The target was a bacterial protein from Pseudomonadota, annotated as containing an FAD dependent oxidoreductase domain, and the chain used may represent just one domain of it.

Target sequence: MVVNAAGAWGDEVAYRAGAQPVGLVPKRRTALTINPGEPCKNWPLTISLDETWYFRPESGDLLISPADETPSAPCDSQPDELDVATCIDQIERVSRIKVGRLISKRAGLRTFVHDKSPVCGYAGDVDDFFWLVGQGGYGIQTAPALAKIAACLILGEGIGEDLRARGVTEESLGPARLAIGPL

Starting binder, a 72-residue miniprotein: MRPRKPAKESKDLVLDDDLPIRRLIGYYDDDHDGVLVRLGDEPAIEVVFPRDEDDETVAETAREIYDLVIPR

Predicted complex (target, then binder):
Amino acid sequence: MVVNAAGAWGDEVAYRAGAQPVGLVPKRRTALTINPGEPCKNWPLTISLDETWYFRPESGDLLISPADETPSAPCDSQPDELDVATCIDQIERVSRIKVGRLISKRAGLRTFVHDKSPVCGYAGDVDDFFWLVGQGGYGIQTAPALAKIAACLILGEGIGEDLRARGVTEESLGPARLAIGPL
Amino acid sequence: MRPRKPAKESKDLVLDDDLPIRRLIGYYDDDHDGVLVRLGDEPAIEVVFPRDEDDETVAETAREIYDLVIPR
Repeated sequence: MVVNAAGAWGDEVAYRAGAQPVGLVPKRRTALTINPGEPCKNWPLTISLDETWYFRPESGDLLISPADETPSAPCDSQPDELDVATCIDQIERVSRIKVGRLISKRAGLRTFVHDKSPVCGYAGDVDDFFWLVGQGGYGIQTAPALAKIAACLILGEGIGEDLRARGVTEESLGPARLAIGPL
Repeated sequence: MRPRKPAKESKDLVLDDDLPIRRLIGYYDDDHDGVLVRLGDEPAIEVVFPRDEDDETVAETAREIYDLVIPR
């Protein structure tokens, strides 16, 4: 029994196990930590409507991001200086925040398949191989629900009725939905 | 997976006669258990509050964020 939750490396793991890859695309997301020059502990998550920047509190400082989704190969991602500069410029243009010196900068990979929905389900082509990847399209805040769904499917218990009422099905989450034949 | 249901919990907030606030669409989801306040026009922003946050706190904080992001 294998659960493939390898994130950006999910298709490589599948290939080594003899399973058909699902077409994962890792995408870089950049985050900076700054001191905004005033208390920000109680500031809410604030997102531009066009999703080109956001900020939120982080451990007494402010996290800012250019909300980037740059395609990348699987790697230990590093921030790109242009994305860092873009983020600083955006925040200073749209607000009275002066970034000054960065406390930190980092990048991570969020991983997507073509339809931007998670892949959660048994592979049809390899016995005892279960996919749990591609969560980038639903963000970090859906992880508890997806973990519960994965547990139910692994145990053969099916998807709960509350989720079915919302239109969630084993077919809509499973890797078979991504297996596009000739046509 | 997360449906946005803007009209279900929509309400108007009265903040300040001099503050041009574009109106809030309430929504729910399992992971953004909160109320979105939409501020400004060009640029527009969304500010996320806890679902049970009282209206006065939402209005006061939204004004603080508006003054921070959308200068008068």

The site centred on a target strand running from L45 to S48, flanked by W43, P44 and L49, with W53, F55, R96 and I97 nearby. The binder's fourth strand paired with this stretch through backbone hydrogen bonds, while its helix lay against the adjoining hydrophobic side chains. All structures and binding effects described here were computed, not measured. Each design was compared with the baseline, the best binder up to that point, and substitutions always refer to the binder.

The first design, L68M, had a negative predicted effect. In the binder's helix, L68 rested against target W43, F55 and I97 and made a backbone hydrogen bond to R96. Methionine preserved all of this, although a salt bridge between binder D30 and target R166 disappeared elsewhere. The local contacts did not explain the decline; perhaps the flexible chain fitted less snugly than leucine.

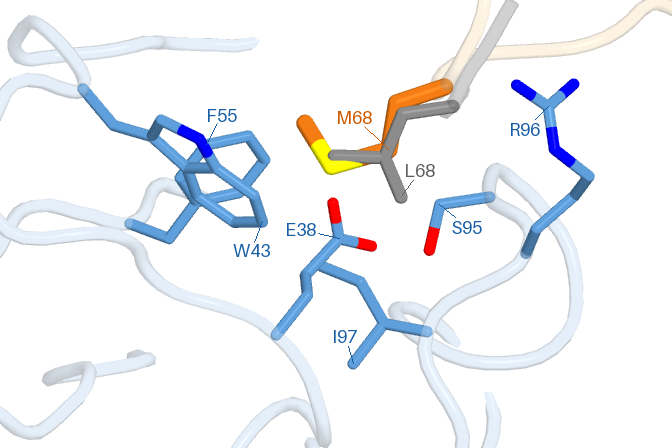
L68M among target W43, F55, R96 and I97, with the old side chain in gray, the new one in orange and target residues in blue. The close-ups each come from a single predicted structure, whose polar contacts are dashed; the description keeps to bonds found in a majority of the models.

For I70V, the predicted effect was neutral. This loop residue only grazed target V94, with or without its extra carbon, so there was little to lose. Binder I65 picked up a contact with target T46, to no evident benefit.

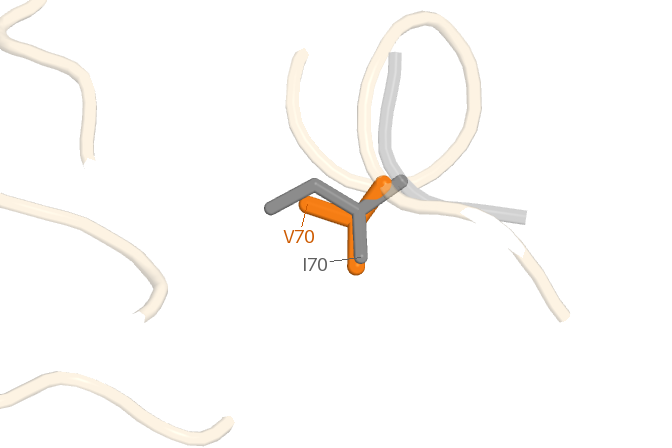
I70V, with no target residue near enough to draw.

M1E was also predicted to be neutral. At the binder's N-terminus, methionine touched target Y138, and glutamate touched both Y138 and G137. Tolerance of a charge in place of a hydrophobic group suggested an exposed, undemanding position.

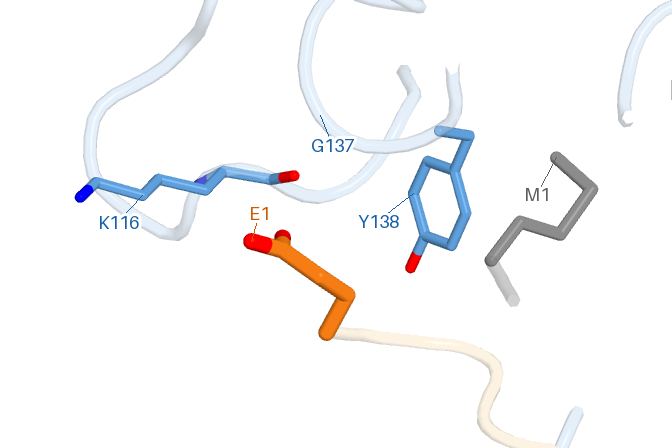
M1E near target K116, G137 and Y138, with the old binder overlaid on the new pose.

Together, E46G+L68F left predicted binding about unchanged. Glycine kept the strand's backbone hydrogen bond to target I47 but gave up the side-chain contact with L49. Phenylalanine retained W43, I97 and the bond to R96, while trading F55 for P36 and E38. The binder moved, its V69 gained a backbone bond to target S95, and the D30 salt bridge was lost. Gains and losses may have cancelled.

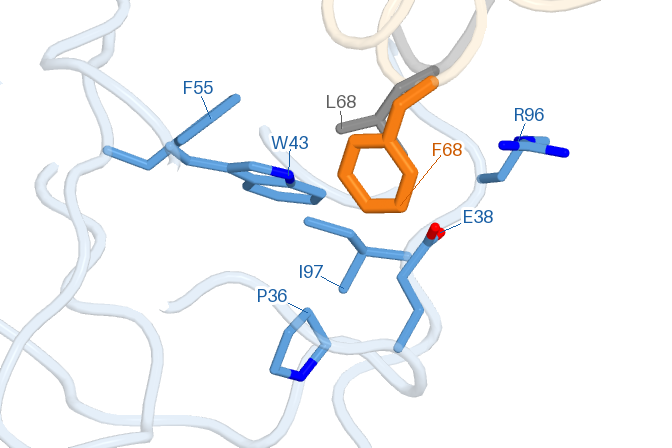
L68F with target P36, E38, W43, F55, R96 and I97.

H32T made no appreciable difference to the prediction. The loop histidine had only brushed target Q141, and threonine found no lasting partner. A potentially repulsive approach between binder E64 and target E38 also went away without helping.

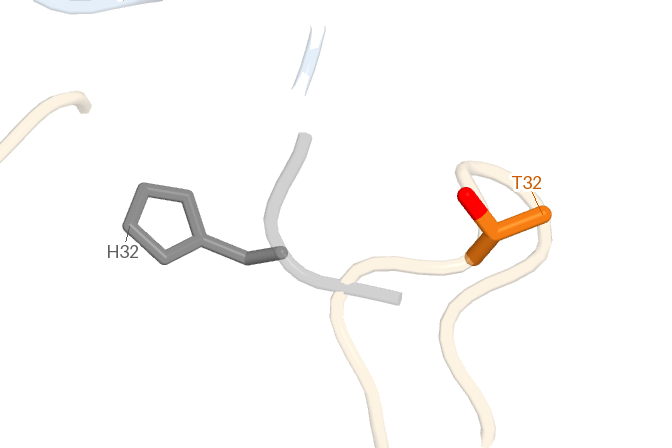
H32T, with the old binder overlaid on the new pose and no target residue in drawing range.

With L68W, the predicted effect was negative. Tryptophan lost leucine's contacts with target W43, F55 and I97, along with the backbone bond to R96, and lay against E38 instead. Its double ring was probably too large for the hydrophobic recess.

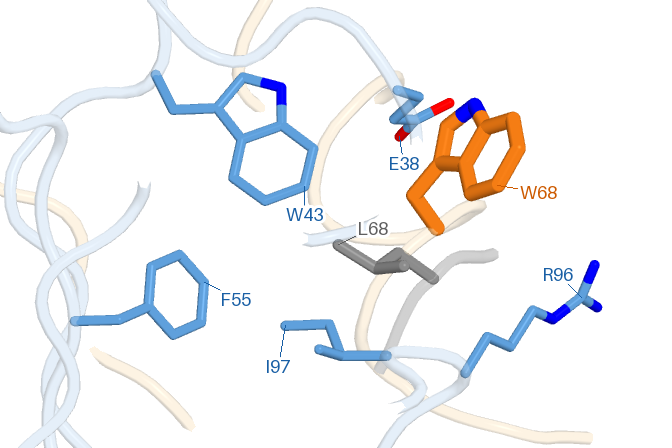
L68W with target E38, W43, F55, R96 and I97.

V47F+V69A had a strongly negative predicted effect. In the baseline, strand residue V47 met target P44, and helix residue V69 met W53 and F55. The new complex could not be modelled reliably, so its contacts were unknown. Phenylalanine might have crowded the strand pairing, or alanine might have left the target's aromatic rings uncovered, but the two causes could not be separated.

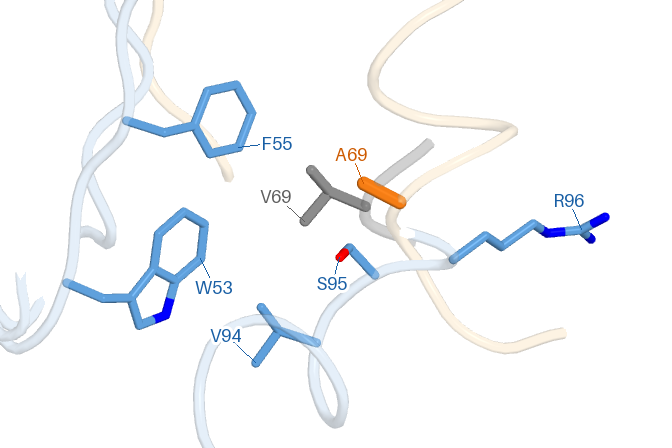
V69A near target W53, F55 and V94, with the variant overlaid on the earlier design's pose.

The predicted effect of R2K+D67Q was negligible. Lysine reached target Y138, where the loop arginine had held no stable contact. In the helix, D67 had skimmed target R96, and the glutamine residue hydrogen-bonded to it through backbone. Binder I65 again reached T46. These additions showed that more contacts need not mean a better prediction.

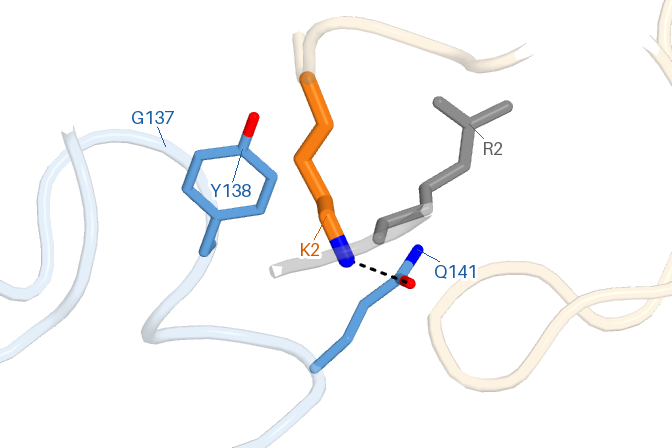
R2K beside target G137, Y138 and Q141, with the old binder overlaid on the new pose.

V47M proved neutral in the prediction. The longer side chain kept valine's contact with target P44 and extended to T46. There was evidently room here for a larger aliphatic group, though filling it with methionine brought no advantage.

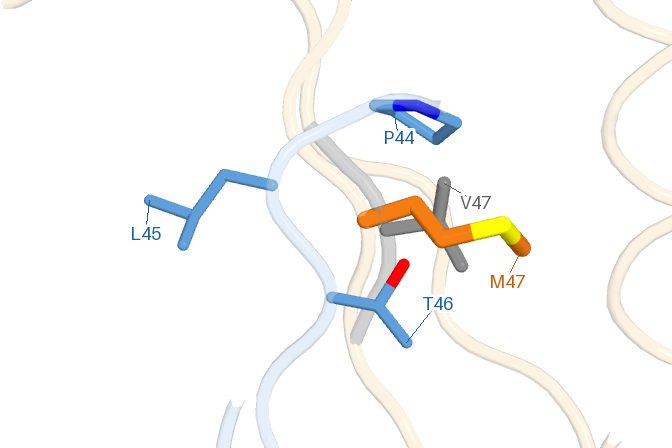
V47M against target P44, L45 and T46.

M1W likewise produced no real predicted change. Tryptophan gave up the contact with target Y138 without settling anywhere else, and the binder adopted a different position. As with glutamate, the terminal side chain seemed to matter little.

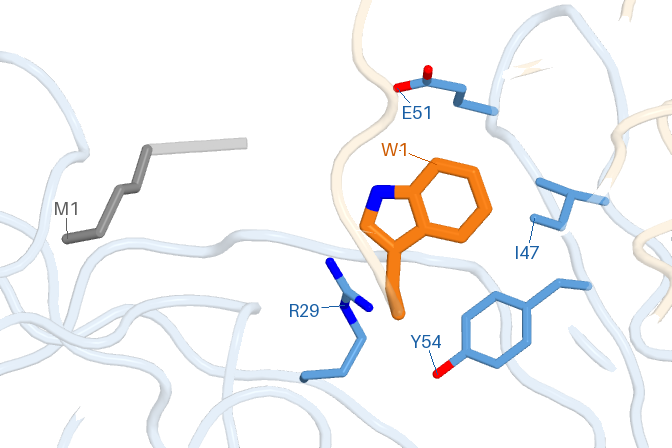
M1W near target R29, I47, E51 and Y54, with the old binder overlaid on the new pose.

For V47L+I65M, the predicted effect was positive, and this design became the baseline. On the strand, leucine added target T46 to the existing P44 contact. On the helix, methionine held W43 and P44 and also reached F55, which binder L68 no longer touched. Both longer side chains plausibly filled the hydrophobic space between strand, helix and target more completely. Neither was tried alone, so the credit belonged to the pair. The D30 salt bridge vanished here too, suggesting that it was dispensable.

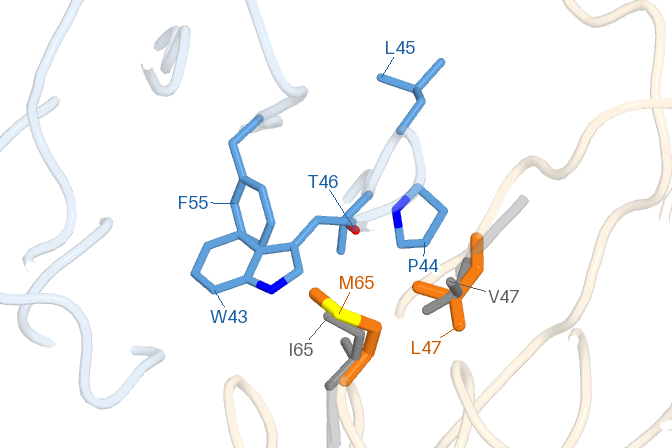
V47L+I65M with target W43, P44, L45, T46 and F55.

Against this new baseline, I45L+L68Y had a negative predicted effect. Leucine at strand position 45 kept the contacts with target T46 and W53. Tyrosine at 68 retained W43 and gained E38, but lost I97 and the backbone bond to R96. The binder was displaced, and its E64 lost both a hydrogen bond to W43 and its proximity to E38. The resemblance to L68W pointed toward the tyrosine, although I45L could not be excluded.

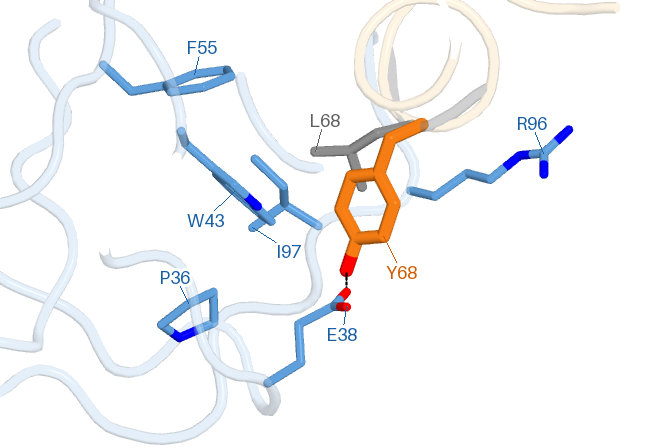
L68Y with target P36, E38, W43, F55, R96 and I97.

L36F was predicted to be neutral. Neither side chain at this position in the binder's third strand made sustained contact with the target, so the added ring had no obvious way to contribute.

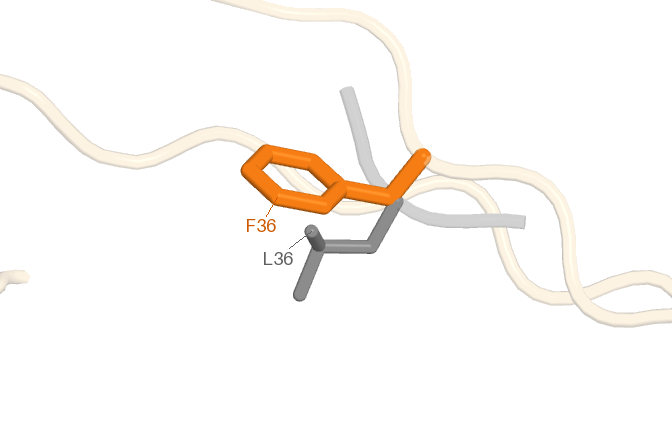
L36F, with no target residue close enough to show.

E46Y gave a positive predicted effect and was carried into the baseline. Like glutamate, tyrosine made the backbone bond to target I47 and leaned on L49, but an uncharged ring was probably a better partner for leucine than a carboxylate. The interface also readjusted: binder H32 met target L45 and binder L68 regained F55, while I45, T61 and V69 lost target T46, P44 and W53, respectively.

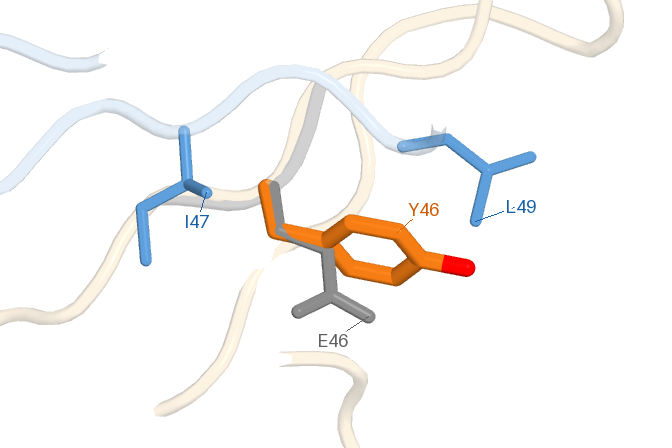
E46Y beside target I47 and L49.

The predicted effect of R4Y was negative. Neither residue at this loop position engaged the target consistently. Elsewhere, binder Y28 met target L45 as H32 left it, and both the D30 salt bridge and the contact of binder I45 with target T46 returned. These changes offered no clear explanation, and any influence was probably indirect.

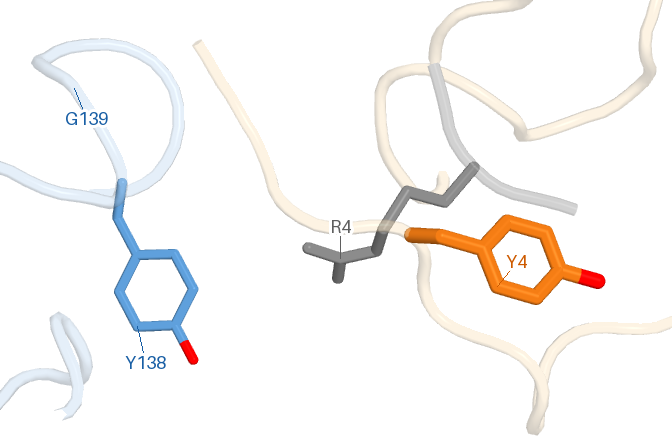
R4Y near target Y138 and G139.

P71I also came out negative in the prediction. Proline, in the loop after the helix, lightly touched target V94, whereas isoleucine had no regular contact. Binder T61 and V69 recovered target P44 and W53, but H32 lost L45. Proline restricts the backbone, so removing it may have loosened the end of the helix, though the contacts did not establish this.

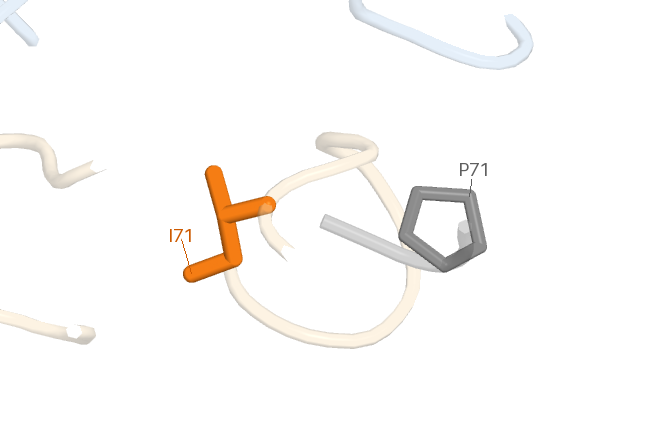
P71I, with the old binder overlaid on the new pose and no target residue near enough to draw.

Y46F, which removed only a hydroxyl group, had a negative predicted effect. The backbone bond survived, but the ring now lay against target I47 instead of L49. Binder A44 also lost its packing against L49, and H32 left L45, while T61 regained P44. No hydrogen bond was seen for tyrosine's hydroxyl, but it may have helped orient the ring toward L49. Aromatic character alone was apparently insufficient.

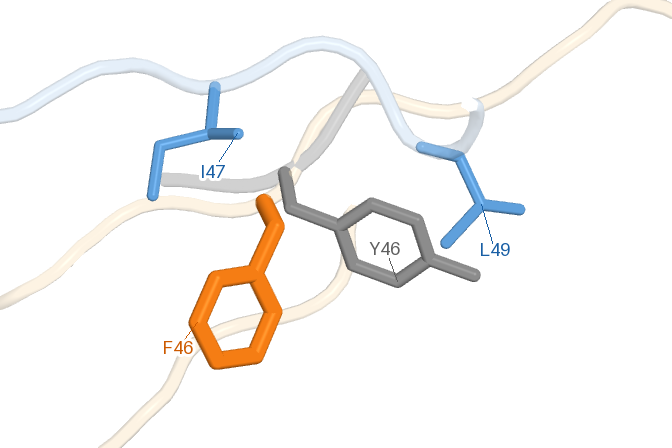
Y46F beside target I47 and L49.

The best design overall therefore carried E46Y+V47L+I65M. Its predicted effect relative to the start was strongly positive, and its interface was modelled with confidence.

Final sequence: MRPRKPAKESKDLVLDDDLPIRRLIGYYDDDHDGVLVRLGDEPAIYLVFPRDEDDETVAETAREMYDLVIPR

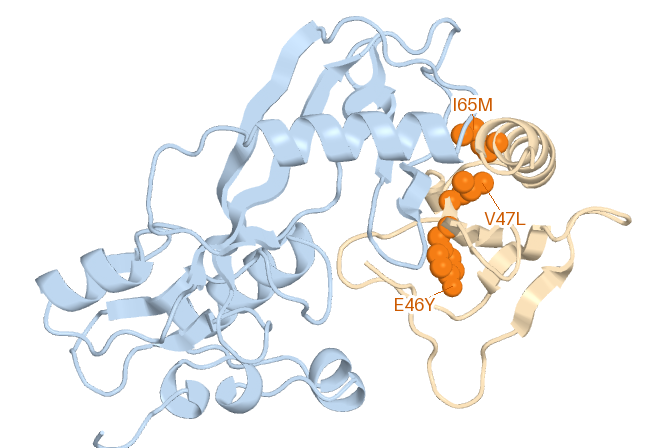
The final complex, with the target in pale blue, the binder in pale orange and the substituted side chains as orange spheres.

Taken together, the predictions favored a binder that paired with the target's strand and covered the hydrophobic surface beside it. In the final model, the backbones of binder A44, Y46 and V48 hydrogen-bonded to target L49, I47 and L45. Position 46 did best with tyrosine facing L49, ahead of glutamate or phenylalanine. Leucine at 47 and methionine at 65, as a pair, supplied longer aliphatic chains over target W43, P44, T46 and F55. Leucine remained the preferred residue at 68, where it fitted among W43, F55 and I97 and kept the backbone bond to R96. Binder I45, F49 and V69 completed the hydrophobic face against target W53, P44 and F55.

The predictions argued against methionine or tryptophan at 68 and against the pairs I45L+L68Y and V47F+V69A, the latter most strongly. They also favored keeping R4 and P71, despite their minimal direct contact. The contact between binder H32 and target L45 appeared with E46Y and was missing from each poorer design that followed, a correlation that left its role unproven. The substitutions tried at binder positions 1, 2, 36, 67 and 70 changed little, and the predicted gains came from better-fitting side chains where the strand and helix met the target.